Interviewer: The target is a tRNA methyltransferase from Bacillaceae: MNLIKSVINNKINNITADELMKYAQQYSISLTNNEAVNIAGVLKGKKYDVFNDSERSVIIREISKIAGVKTAKEVNRLFLNLTRFG

The starting nanobody, numbered sequentially along its chain: EVQLVESGGGLVQTGGSLRLSCTASGSSSSITWEGWYRQVPGTQYELVAGIILGDIKLYEDSVKGRFTISRDNAKNTLYLQMNSLKPEDTGMYYCAGRHLNSPYGSWGQGTQVTVSS

In silico complex, binder last:
Amino acid sequence: MNLIKSVINNKINNITADELMKYAQQYSISLTNNEAVNIAGVLKGKKYDVFNDSERSVIIREISKIAGVKTAKEVNRLFLNLTRFG
Amino acid sequence: EVQLVESGGGLVQTGGSLRLSCTASGSSSSITWEGWYRQVPGTQYELVAGIILGDIKLYEDSVKGRFTISRDNAKNTLYLQMNSLKPEDTGMYYCAGRHLNSPYGSWGQGTQVTVSS
């Protein structure tokens, strides 16, 4: 469990614009290349823990400012899917 | 609901190889996490290998360099190639996965791997 959490957090905190565009296409999330560049810039070096509700909310708010509410909701759904284990 | 069917288990000698397969009903483009777990009866489940977001591979330390996880999207099938098998690898092997649109993960029924000395 800790290995999976570490891998997800590391990916999010080091994600590139190209990777963001790849995952957006893969999961049918609306995202332009310019938005991906801006989101990657906001995430770089922040050391967010997406498993923490408060920190996840900060990330989602920043995405909403850059790419709009629809995209932010879609990303939040993906984050919740990755961080919940059933 | 996603259903997972494992195959490929069996009895092999130490040093041998097996390839486990897990075929899923559902689109591979919606899988967020998938992997293999193993259990010796009476013990906790142990993550063996996984793929996150379709491309991030991870391995439990004791299998690194010996096991390889992979996916064939055309066949909607997850594989575990197990080389240089040891008696310690003996156990029931389960595939598991989660899709973006499912509130729950799914597990297969398991396939037995037995490694003799």
């Amino acid at each position: 469990m800790n290995l999976i959490k570490s891998v997800i957090n590391n990916k999010i905190n080091n994600i590139t614009a190209d990777e963001l565009m790849k995952y957006a296409q893969q999961y049918s999330i609306s995202l332009t290349n310019n938005e991906a560049v801006n989101i990657a810039g906001v995430l770089k070096g922040k050391k967010y823990d997406v498993f923490n509700d408060s920190e996840r909310s900060v990330i989602i708010r920043e995405i909403s400012k850059i790419a709009g509410v629809k995209t932010a909701k879609e990303v939040n759904r993906l984050f919740l899917n990755l961080t919940r284990f059933g | 609901e996603v259903q997972l069917v494992e195959s490929g288990g069996g009895l092999v000698q130490t040093g041998g190889s097996l390839r486990l397969s897990c075929t899923a009903s559902g689109s591979s483009s919606s899988i967020t996490w998938e992997g293999w777990y193993r259990q010796v009866p009476g013990t906790q489940y142990e993550l063996v290998a996984g793929i996150i977001l379709g491309d991030i591979k991870l391995y439990e330390d004791s299998v690194k360099g010996r096991f390889t996880i992979s996916r064939d999207n055309a066949k909607n099938t997850l594989y575990l190639q197990m080389n240089s098998l040891k008696p310690e690898d003996t156990g029931m092997y389960y595939c598991a996965g989660r899709h973006l649109n499912s509130p729950y993960g799914s597990w297969g029924q398991g396939t037995q791997v037995t490694v003799s000395s």

Designer: All structures and binding outcomes here are predicted from modeled complexes, not measured.

Interviewer: In binder CDR1, Thr32 rests against target Tyr27 and Asn81, hydrogen-bonding to the latter. In CDR2, Gly54 grazes target Gln26 and Tyr27. Evaluate p.Thr32Asp+p.Gly54Leu: better, worse or equivalent?

Designer: A far worse binder, by prediction. No reliable binding arrangement emerges. Burying a charge may be costly, or leucine may crowd a turn suited to glycine.

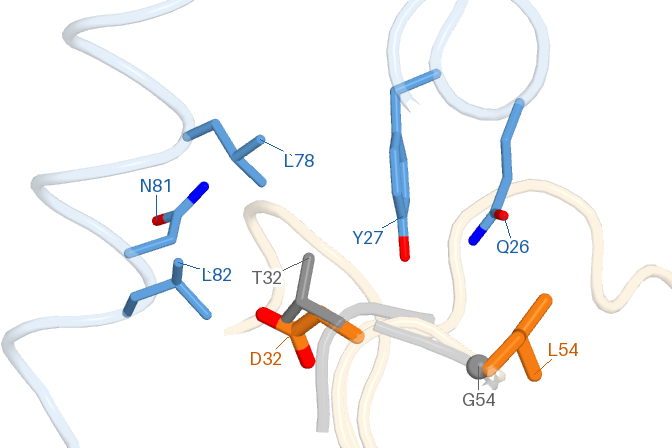
Edits p.Thr32Asp+p.Gly54Leu near target Tyr27 and Asn81, with old side chains gray, new ones orange and target residues blue. The close-ups each come from a single predicted structure, whose polar contacts are dashed; the discussion ignores those that don't recur across predictions.

Interviewer: Binder Ser30 brushes target Tyr27. CDR3's Leu100 lies against target Tyr27, Arg77, Leu78 and Asn81. Could p.Ser30Thr+p.Leu100Ala tighten the hold?

Designer: No, a looser hold is predicted. Thr30 meets Tyr27, but Ala100 keeps only that same contact, and binder Asn101 loses its hydrogen bond to Arg77. Alanine may cover too little of this patch.

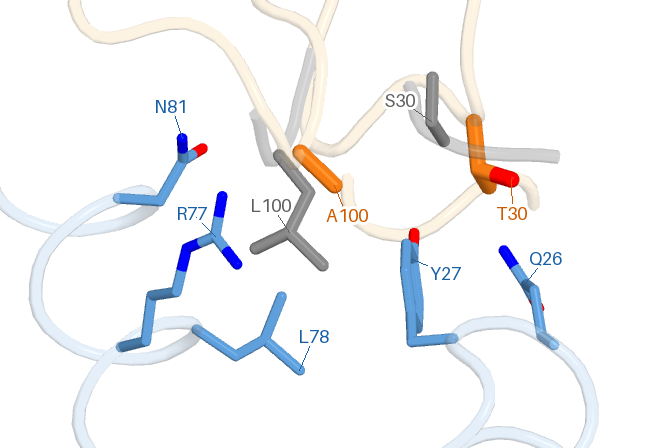
Edits p.Ser30Thr+p.Leu100Ala beside target Tyr27, Arg77, Leu78 and Asn81.

Interviewer: CDR2's Leu53 nestles against target Tyr23, Tyr27 and Leu82, its backbone bonding to Gln26. How does p.Leu53Phe+p.Leu100Ile, which also replaces the leucine beside target Asn81, change binding?

Designer: It erodes predicted binding. Phe53 adds target Leu78, while Ile100 loses Asn81 and bonds through its backbone to Arg77 instead. Isoleucine's branching near the backbone may shift the loop.

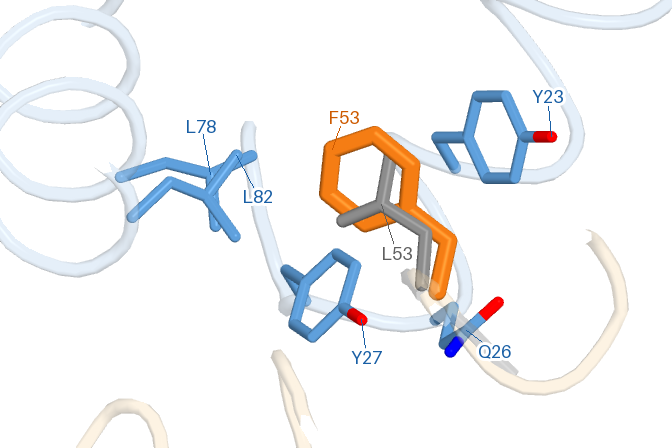
Edit p.Leu53Phe among target Tyr23, Tyr27, Leu78 and Leu82.

Interviewer: Also in CDR2, Ile52 touches target Val7 and Ile8, and Leu58 covers target Leu3, Ile4 and Val7. Is p.Ile52Val+p.Leu58Arg a weaker or stronger partner?

Designer: Weaker, the model suggests. Val52 trades Val7 for Ile4, and Arg58 retains only Val7. A charged group probably suits this greasy helix face poorly.

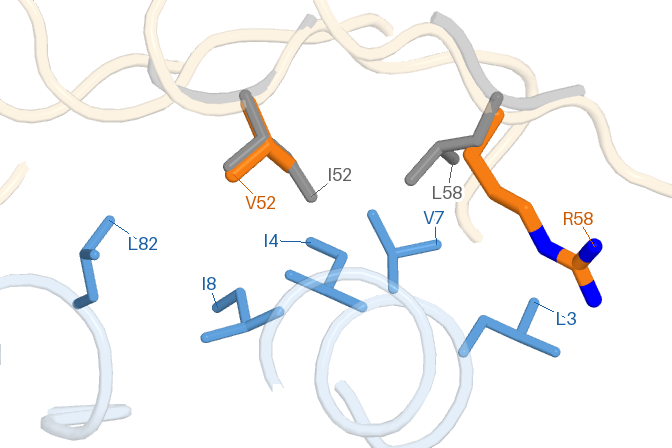
Edits p.Ile52Val+p.Leu58Arg facing target Leu3, Ile4, Val7 and Ile8.

Interviewer: Binder Ser29 has no lasting contact, while Leu58 covers that greasy face. How do you rate p.Ser29Asn+p.Leu58Ile?

Designer: About equivalent in predicted binding, so the starting design remains the incumbent. Asn29 stays uninvolved, and Ile58 keeps target Ile4 and Val7 without Leu3. Similar size and chemistry seem sufficient here.

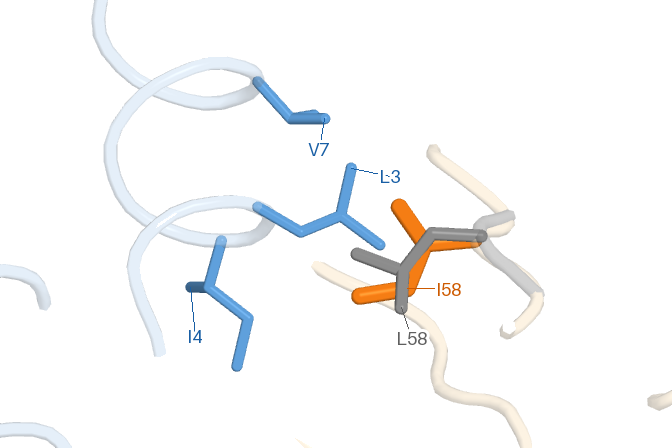
Edit p.Leu58Ile against target Leu3, Ile4 and Val7.

Interviewer: Binder Leu53 and Leu100 both lean on target Tyr27. Could p.Leu53Ile+p.Leu100Arg give a firmer grip?

Designer: No, a much looser one is expected, and the model cannot place this mutant confidently. Arg100 would bring positive charge near target Arg77, a possible cause, though Ile53 may also fit badly.

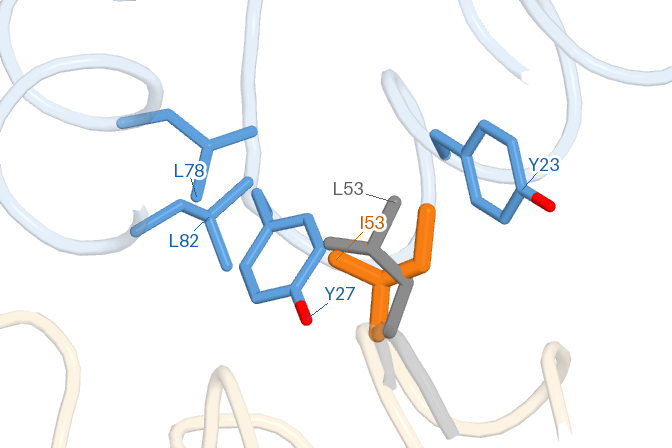
Edit p.Leu53Ile near target Tyr23, Tyr27, Leu78 and Leu82.

Interviewer: Binder Thr32 hydrogen-bonds to target Asn81, and CDR3's Gly105 makes no regular contact. What does p.Thr32Val+p.Gly105Asp do?

Designer: It boosts predicted binding, and this mutant becomes the incumbent. Val32 gives up the hydrogen bond but meets target Leu78 and Leu82 alongside Asn81. Asp105 just reaches target Arg84, and binder Trp33 gains contacts with Asn81 and Arg84. Nonpolar packing and complementary charge could both help, but their contributions cannot be separated.

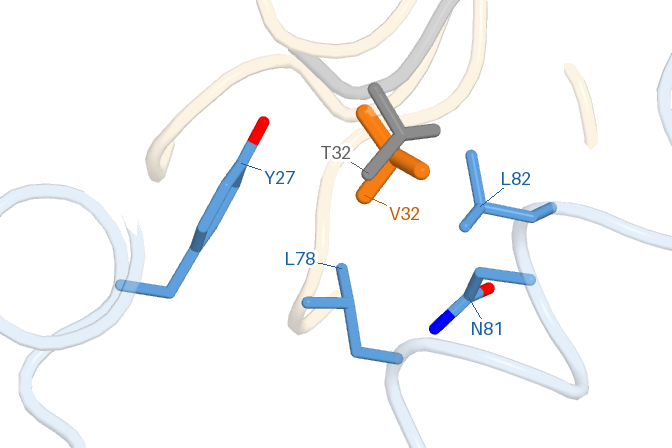
Edit p.Thr32Val among target Tyr27, Leu78, Asn81 and Leu82.

Interviewer: Binder Leu53 now touches target Tyr23, Tyr27, Leu78 and Leu82, and Leu58 only Val7. Is p.Leu53Phe+p.Leu58Ile weaker or stronger?

Designer: Weaker, by prediction. Both replacements keep the same partners, while binder Ser30 loses a hydrogen bond to target Gln26's backbone. The ring may nudge CDR1 without reaching anything new.

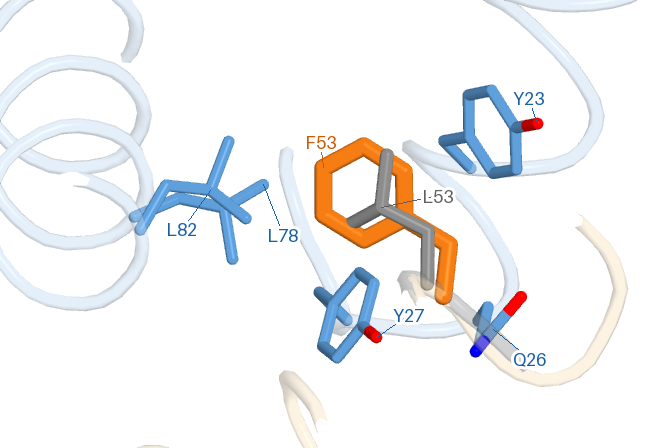
Edit p.Leu53Phe beside target Tyr23, Gln26, Tyr27, Leu78 and Leu82.

Interviewer: With binder Leu58 on target Val7 and Asp105 skimming target Arg84, evaluate p.Leu58Phe+p.Asp105Gln.

Designer: A worse binder, computationally. Phe58 contacts Ile4 instead, and Gln105 hydrogen-bonds to target Gly86's backbone. Losing the negative charge near Arg84 may matter, as may the bulkier ring.

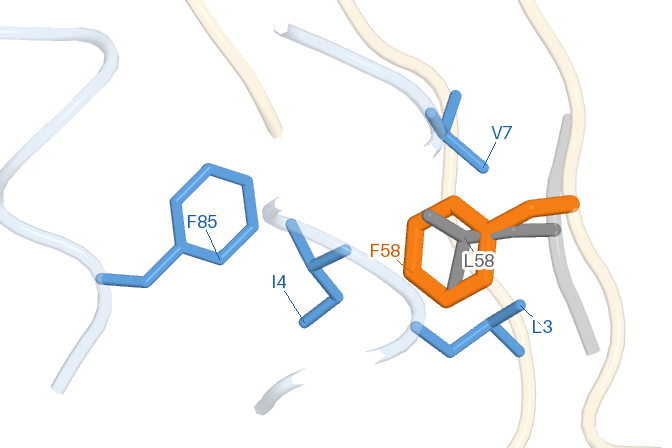
Edit p.Leu58Phe near target Leu3, Ile4, Val7 and Phe85.

Interviewer: Binder Ile52 sits against target Ile8 and Phe85, while CDR3's Tyr104 has no consistent partner. Could p.Ile52Leu+p.Tyr104Leu tighten the hold?

Designer: Yes, a tighter hold is predicted, making this the incumbent. Leu52 keeps only Ile8, and Leu104 grazes target Arg84. Binder Trp33 shifts toward Ile4, and binder Arg98 gains Phe85 and a bond to Asn81's backbone. The benefit may come from neighbors resettling, since the edited residues' contacts don't explain it.

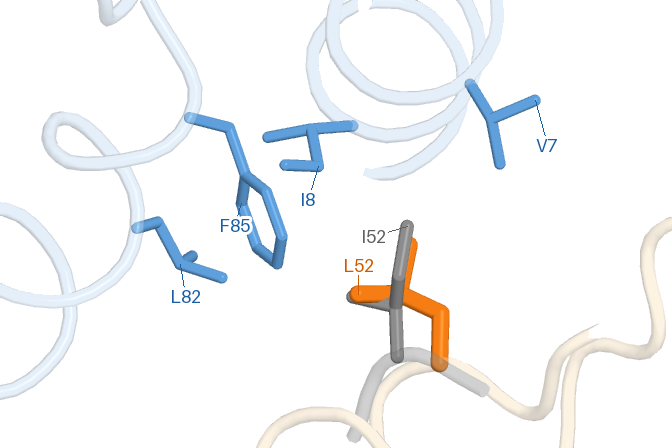
Edit p.Ile52Leu near target Val7, Ile8, Leu82 and Phe85.

Interviewer: Binder Leu52 touches target Ile8, and Leu53 now lies against just Tyr23 and Tyr27, still bonding to Gln26. How does p.Leu52Pro+p.Leu53Phe affect binding?

Designer: It sharply erodes predicted binding, leaving no dependable model of the complex. Proline restricts the backbone and removes a hydrogen-bond donor, which could distort CDR2.

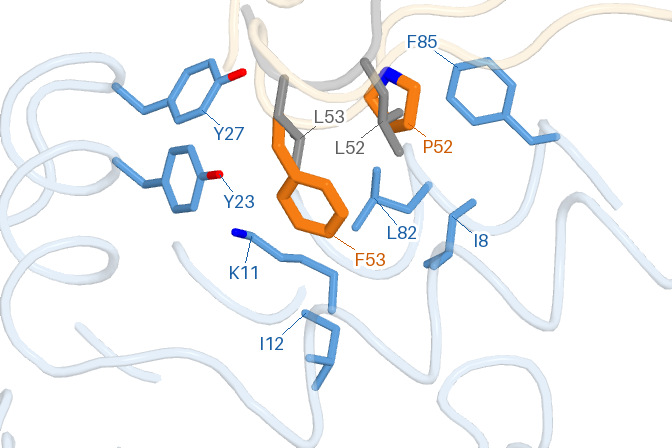
Edits p.Leu52Pro+p.Leu53Phe near target Ile8, Tyr23, Tyr27 and Phe85.

Interviewer: Binder Leu53 has those two tyrosines, and Leu58 touches target Ile4 and Val7. On this incumbent, is p.Leu53Phe+p.Leu58Ile weaker or stronger?

Designer: Stronger, the model indicates, and both edits carry forward. Phe53 adds target Leu82, Ile58 adds Leu3, and binder Arg98 bonds to Arg84's backbone. The identical pair fared worse before Leu52 and Leu104 arrived. Those apparently alter the fit, leaving hydrophobic surface for these side chains to claim.

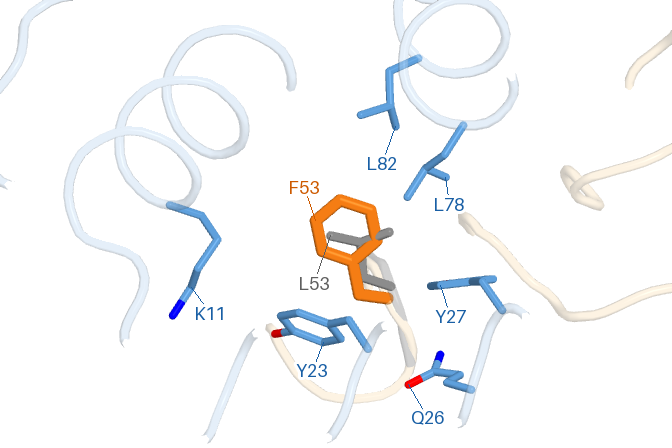
Edit p.Leu53Phe among target Tyr23, Gln26, Tyr27 and Leu82.

Interviewer: The backbone of binder Ile31 hydrogen-bonds to target Tyr27, and Gly54 brushes target Gln26. What is the verdict on p.Ile31Arg+p.Gly54Leu?

Designer: A far worse binder is predicted, with no trustworthy placement. Both mutants containing Leu54 behave this way, suggesting a need for glycine's smallness or flexibility, though each carries another edit.

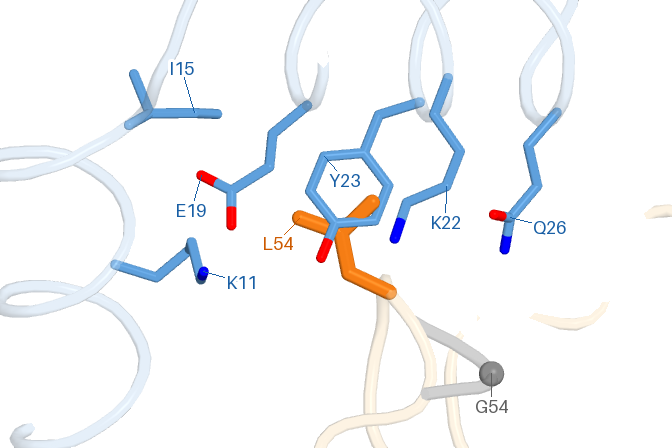
Edit p.Gly54Leu, overlaid on the earlier design's pose, near target Lys22, Tyr23 and Gln26.

Interviewer: CDR2's Asp55 forms a salt bridge with target Lys22 and a hydrogen bond with Tyr23. CDR3's Ser102 bonds through its backbone to target Arg84. Could p.Asp55Tyr+p.Ser102Ile strengthen the hold?

Designer: No, the predicted hold loosens. Both hydrogen bonds persist, and Tyr55 lies against Lys22 without pairing charges. The lost salt bridge could contribute, but so could added bulk at either position.

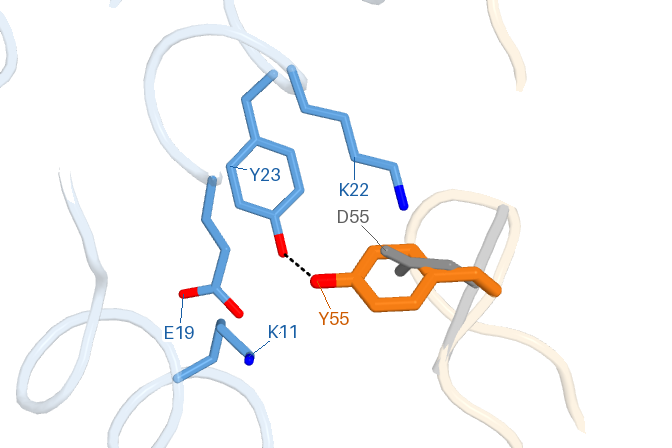
Edit p.Asp55Tyr beside target Lys22 and Tyr23.

Interviewer: Binder Val32 now only skims target Tyr27, Leu78, Asn81 and Leu82, while Leu100 presses against Tyr27 and Leu78. What does p.Val32Leu+p.Leu100Ala do?

Designer: It greatly erodes predicted binding. Leu32 engages all four more closely, but Ala100 loses Leu78, and binder Arg98 and His99 lose contacts with Asn81. Enlarging one side chain while shrinking the other may unseat CDR3.

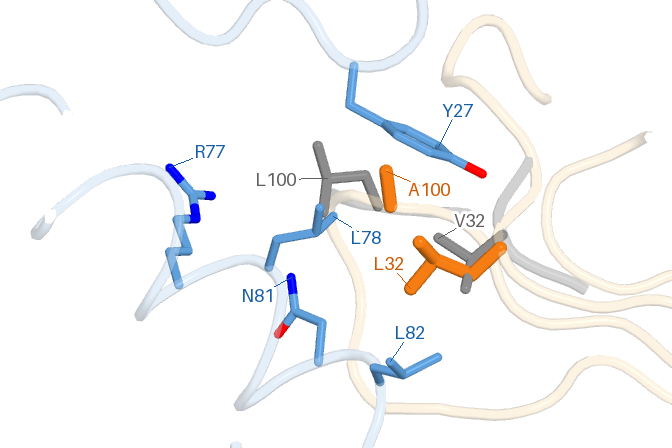
Edits p.Val32Leu+p.Leu100Ala around target Tyr27, Leu78, Asn81 and Leu82.

Interviewer: Binder Asp55 pairs with target Lys22, and Leu100 meets target Tyr27 and Leu78. Is p.Asp55Ser+p.Leu100Thr weaker or stronger?

Designer: Apparently neither, by prediction, so the incumbent stays. Ser55 only brushes Lys22 and Tyr23. Thr100 loses Leu78 but keeps Tyr27 and the backbone bond to Asn81. Neither the salt bridge nor that Leu78 contact seems essential, so those losses alone probably don't explain the earlier setbacks.

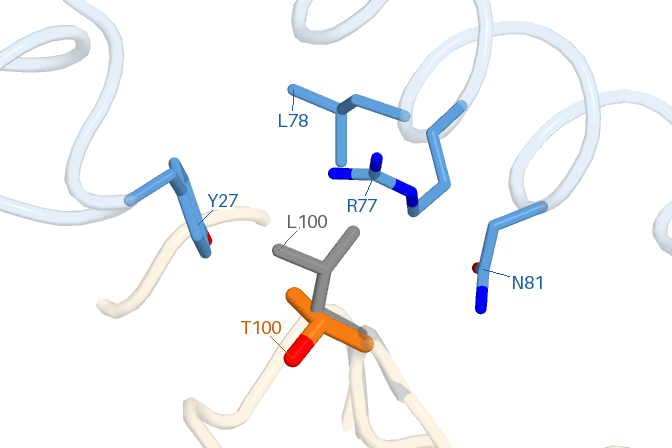
Edit p.Leu100Thr near target Tyr27, Leu78 and Asn81.

Interviewer: Binder Phe53 sits among target Tyr23, Tyr27 and Leu82, and Leu104 grazes target Arg84. Evaluate p.Phe53Tyr+p.Leu104Met.

Designer: A much worse binder, in the model. The contacts are unchanged and offer no explanation. Burying tyrosine's hydroxyl in a nonpolar pocket might be costly, but Met104 cannot be excluded.

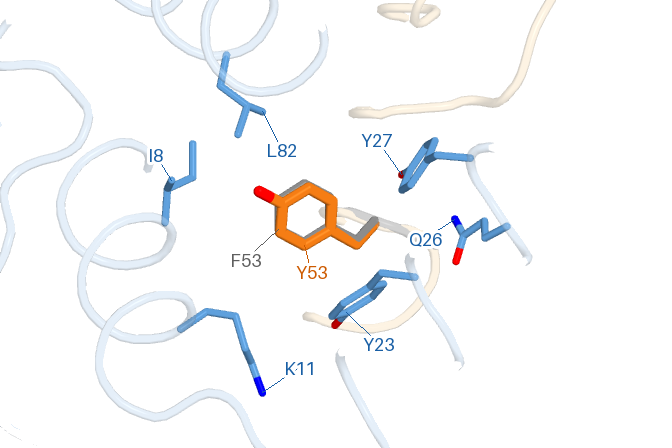
Edit p.Phe53Tyr among target Tyr23, Gln26, Tyr27 and Leu82.

Interviewer: Binder Leu52 touches target Ile8, and Ile58 spans target Leu3, Ile4 and Val7. Could p.Leu52Met+p.Ile58Val tighten the hold?

Designer: No, a far looser hold is expected. Met52 adds Val7, but Val58 loses Leu3 and Ile4. Binder Trp33 also loses target Phe85, and His99 its bond to Asn81. Valine may be too short, or methionine may displace its neighbors.

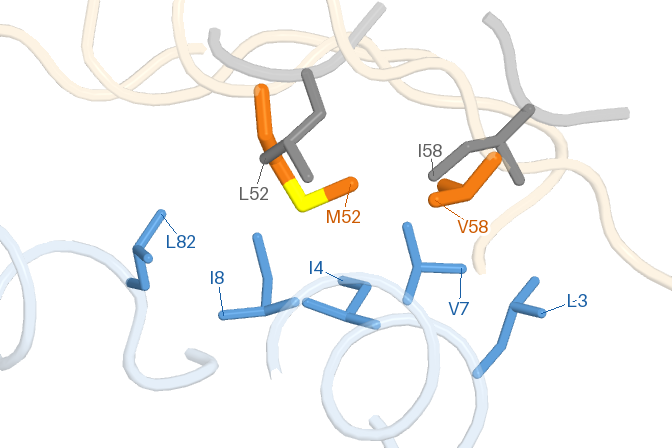
Edits p.Leu52Met+p.Ile58Val facing target Leu3, Ile4, Val7 and Ile8.

Interviewer: Which design comes out best?

Designer: The incumbent, carrying p.Thr32Val+p.Ile52Leu+p.Leu53Phe+p.Leu58Ile+p.Tyr104Leu+p.Gly105Asp. It has a confidently modeled interface and far better predicted binding than the start: EVQLVESGGGLVQTGGSLRLSCTASGSSSSIVWEGWYRQVPGTQYELVAGILFGDIKIYEDSVKGRFTISRDNAKNTLYLQMNSLKPEDTGMYYCAGRHLNSPLDSWGQGTQVTVSS

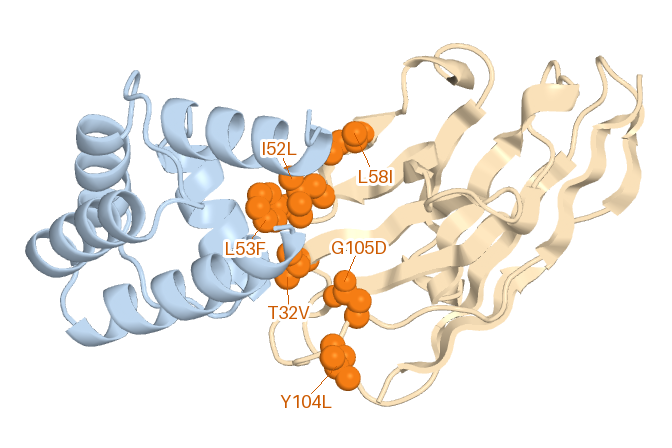
The final complex, with target pale blue, binder pale orange and side chains differing from the start as orange spheres.

Interviewer: What does this target want from a binder?

Designer: The predictions favor closely fitted hydrophobic side chains across its helices. Binder Trp33, framework Leu47, Leu52 and Ile58 cover the patch formed by target Leu3, Ile4, Val7, Ile8 and Phe85. Phe53 fits against target Tyr23, Tyr27 and Leu82, though its advantage depends on the surrounding sequence. Valine suits binder position 32 and glycine 54, while leucine, or apparently threonine, serves at 100.

Polar contacts complete the interface. CDR1 hydrogen-bonds to target Gln26 and Tyr27, and CDR3 to Asn81 and Arg84, largely through backbone atoms. Binder Asp105 forms a salt bridge with Arg84, while Asp55's bridge to target Lys22 looks dispensable.

The predictions disfavor mutants with charge at binder positions 32, 58 or 100, proline at 52, tyrosine at 53, leucine at 54, valine at 58 or alanine at 100. Since every edit comes paired, those cautions are inferences, and a rejected edit can merit another try once its neighbors change.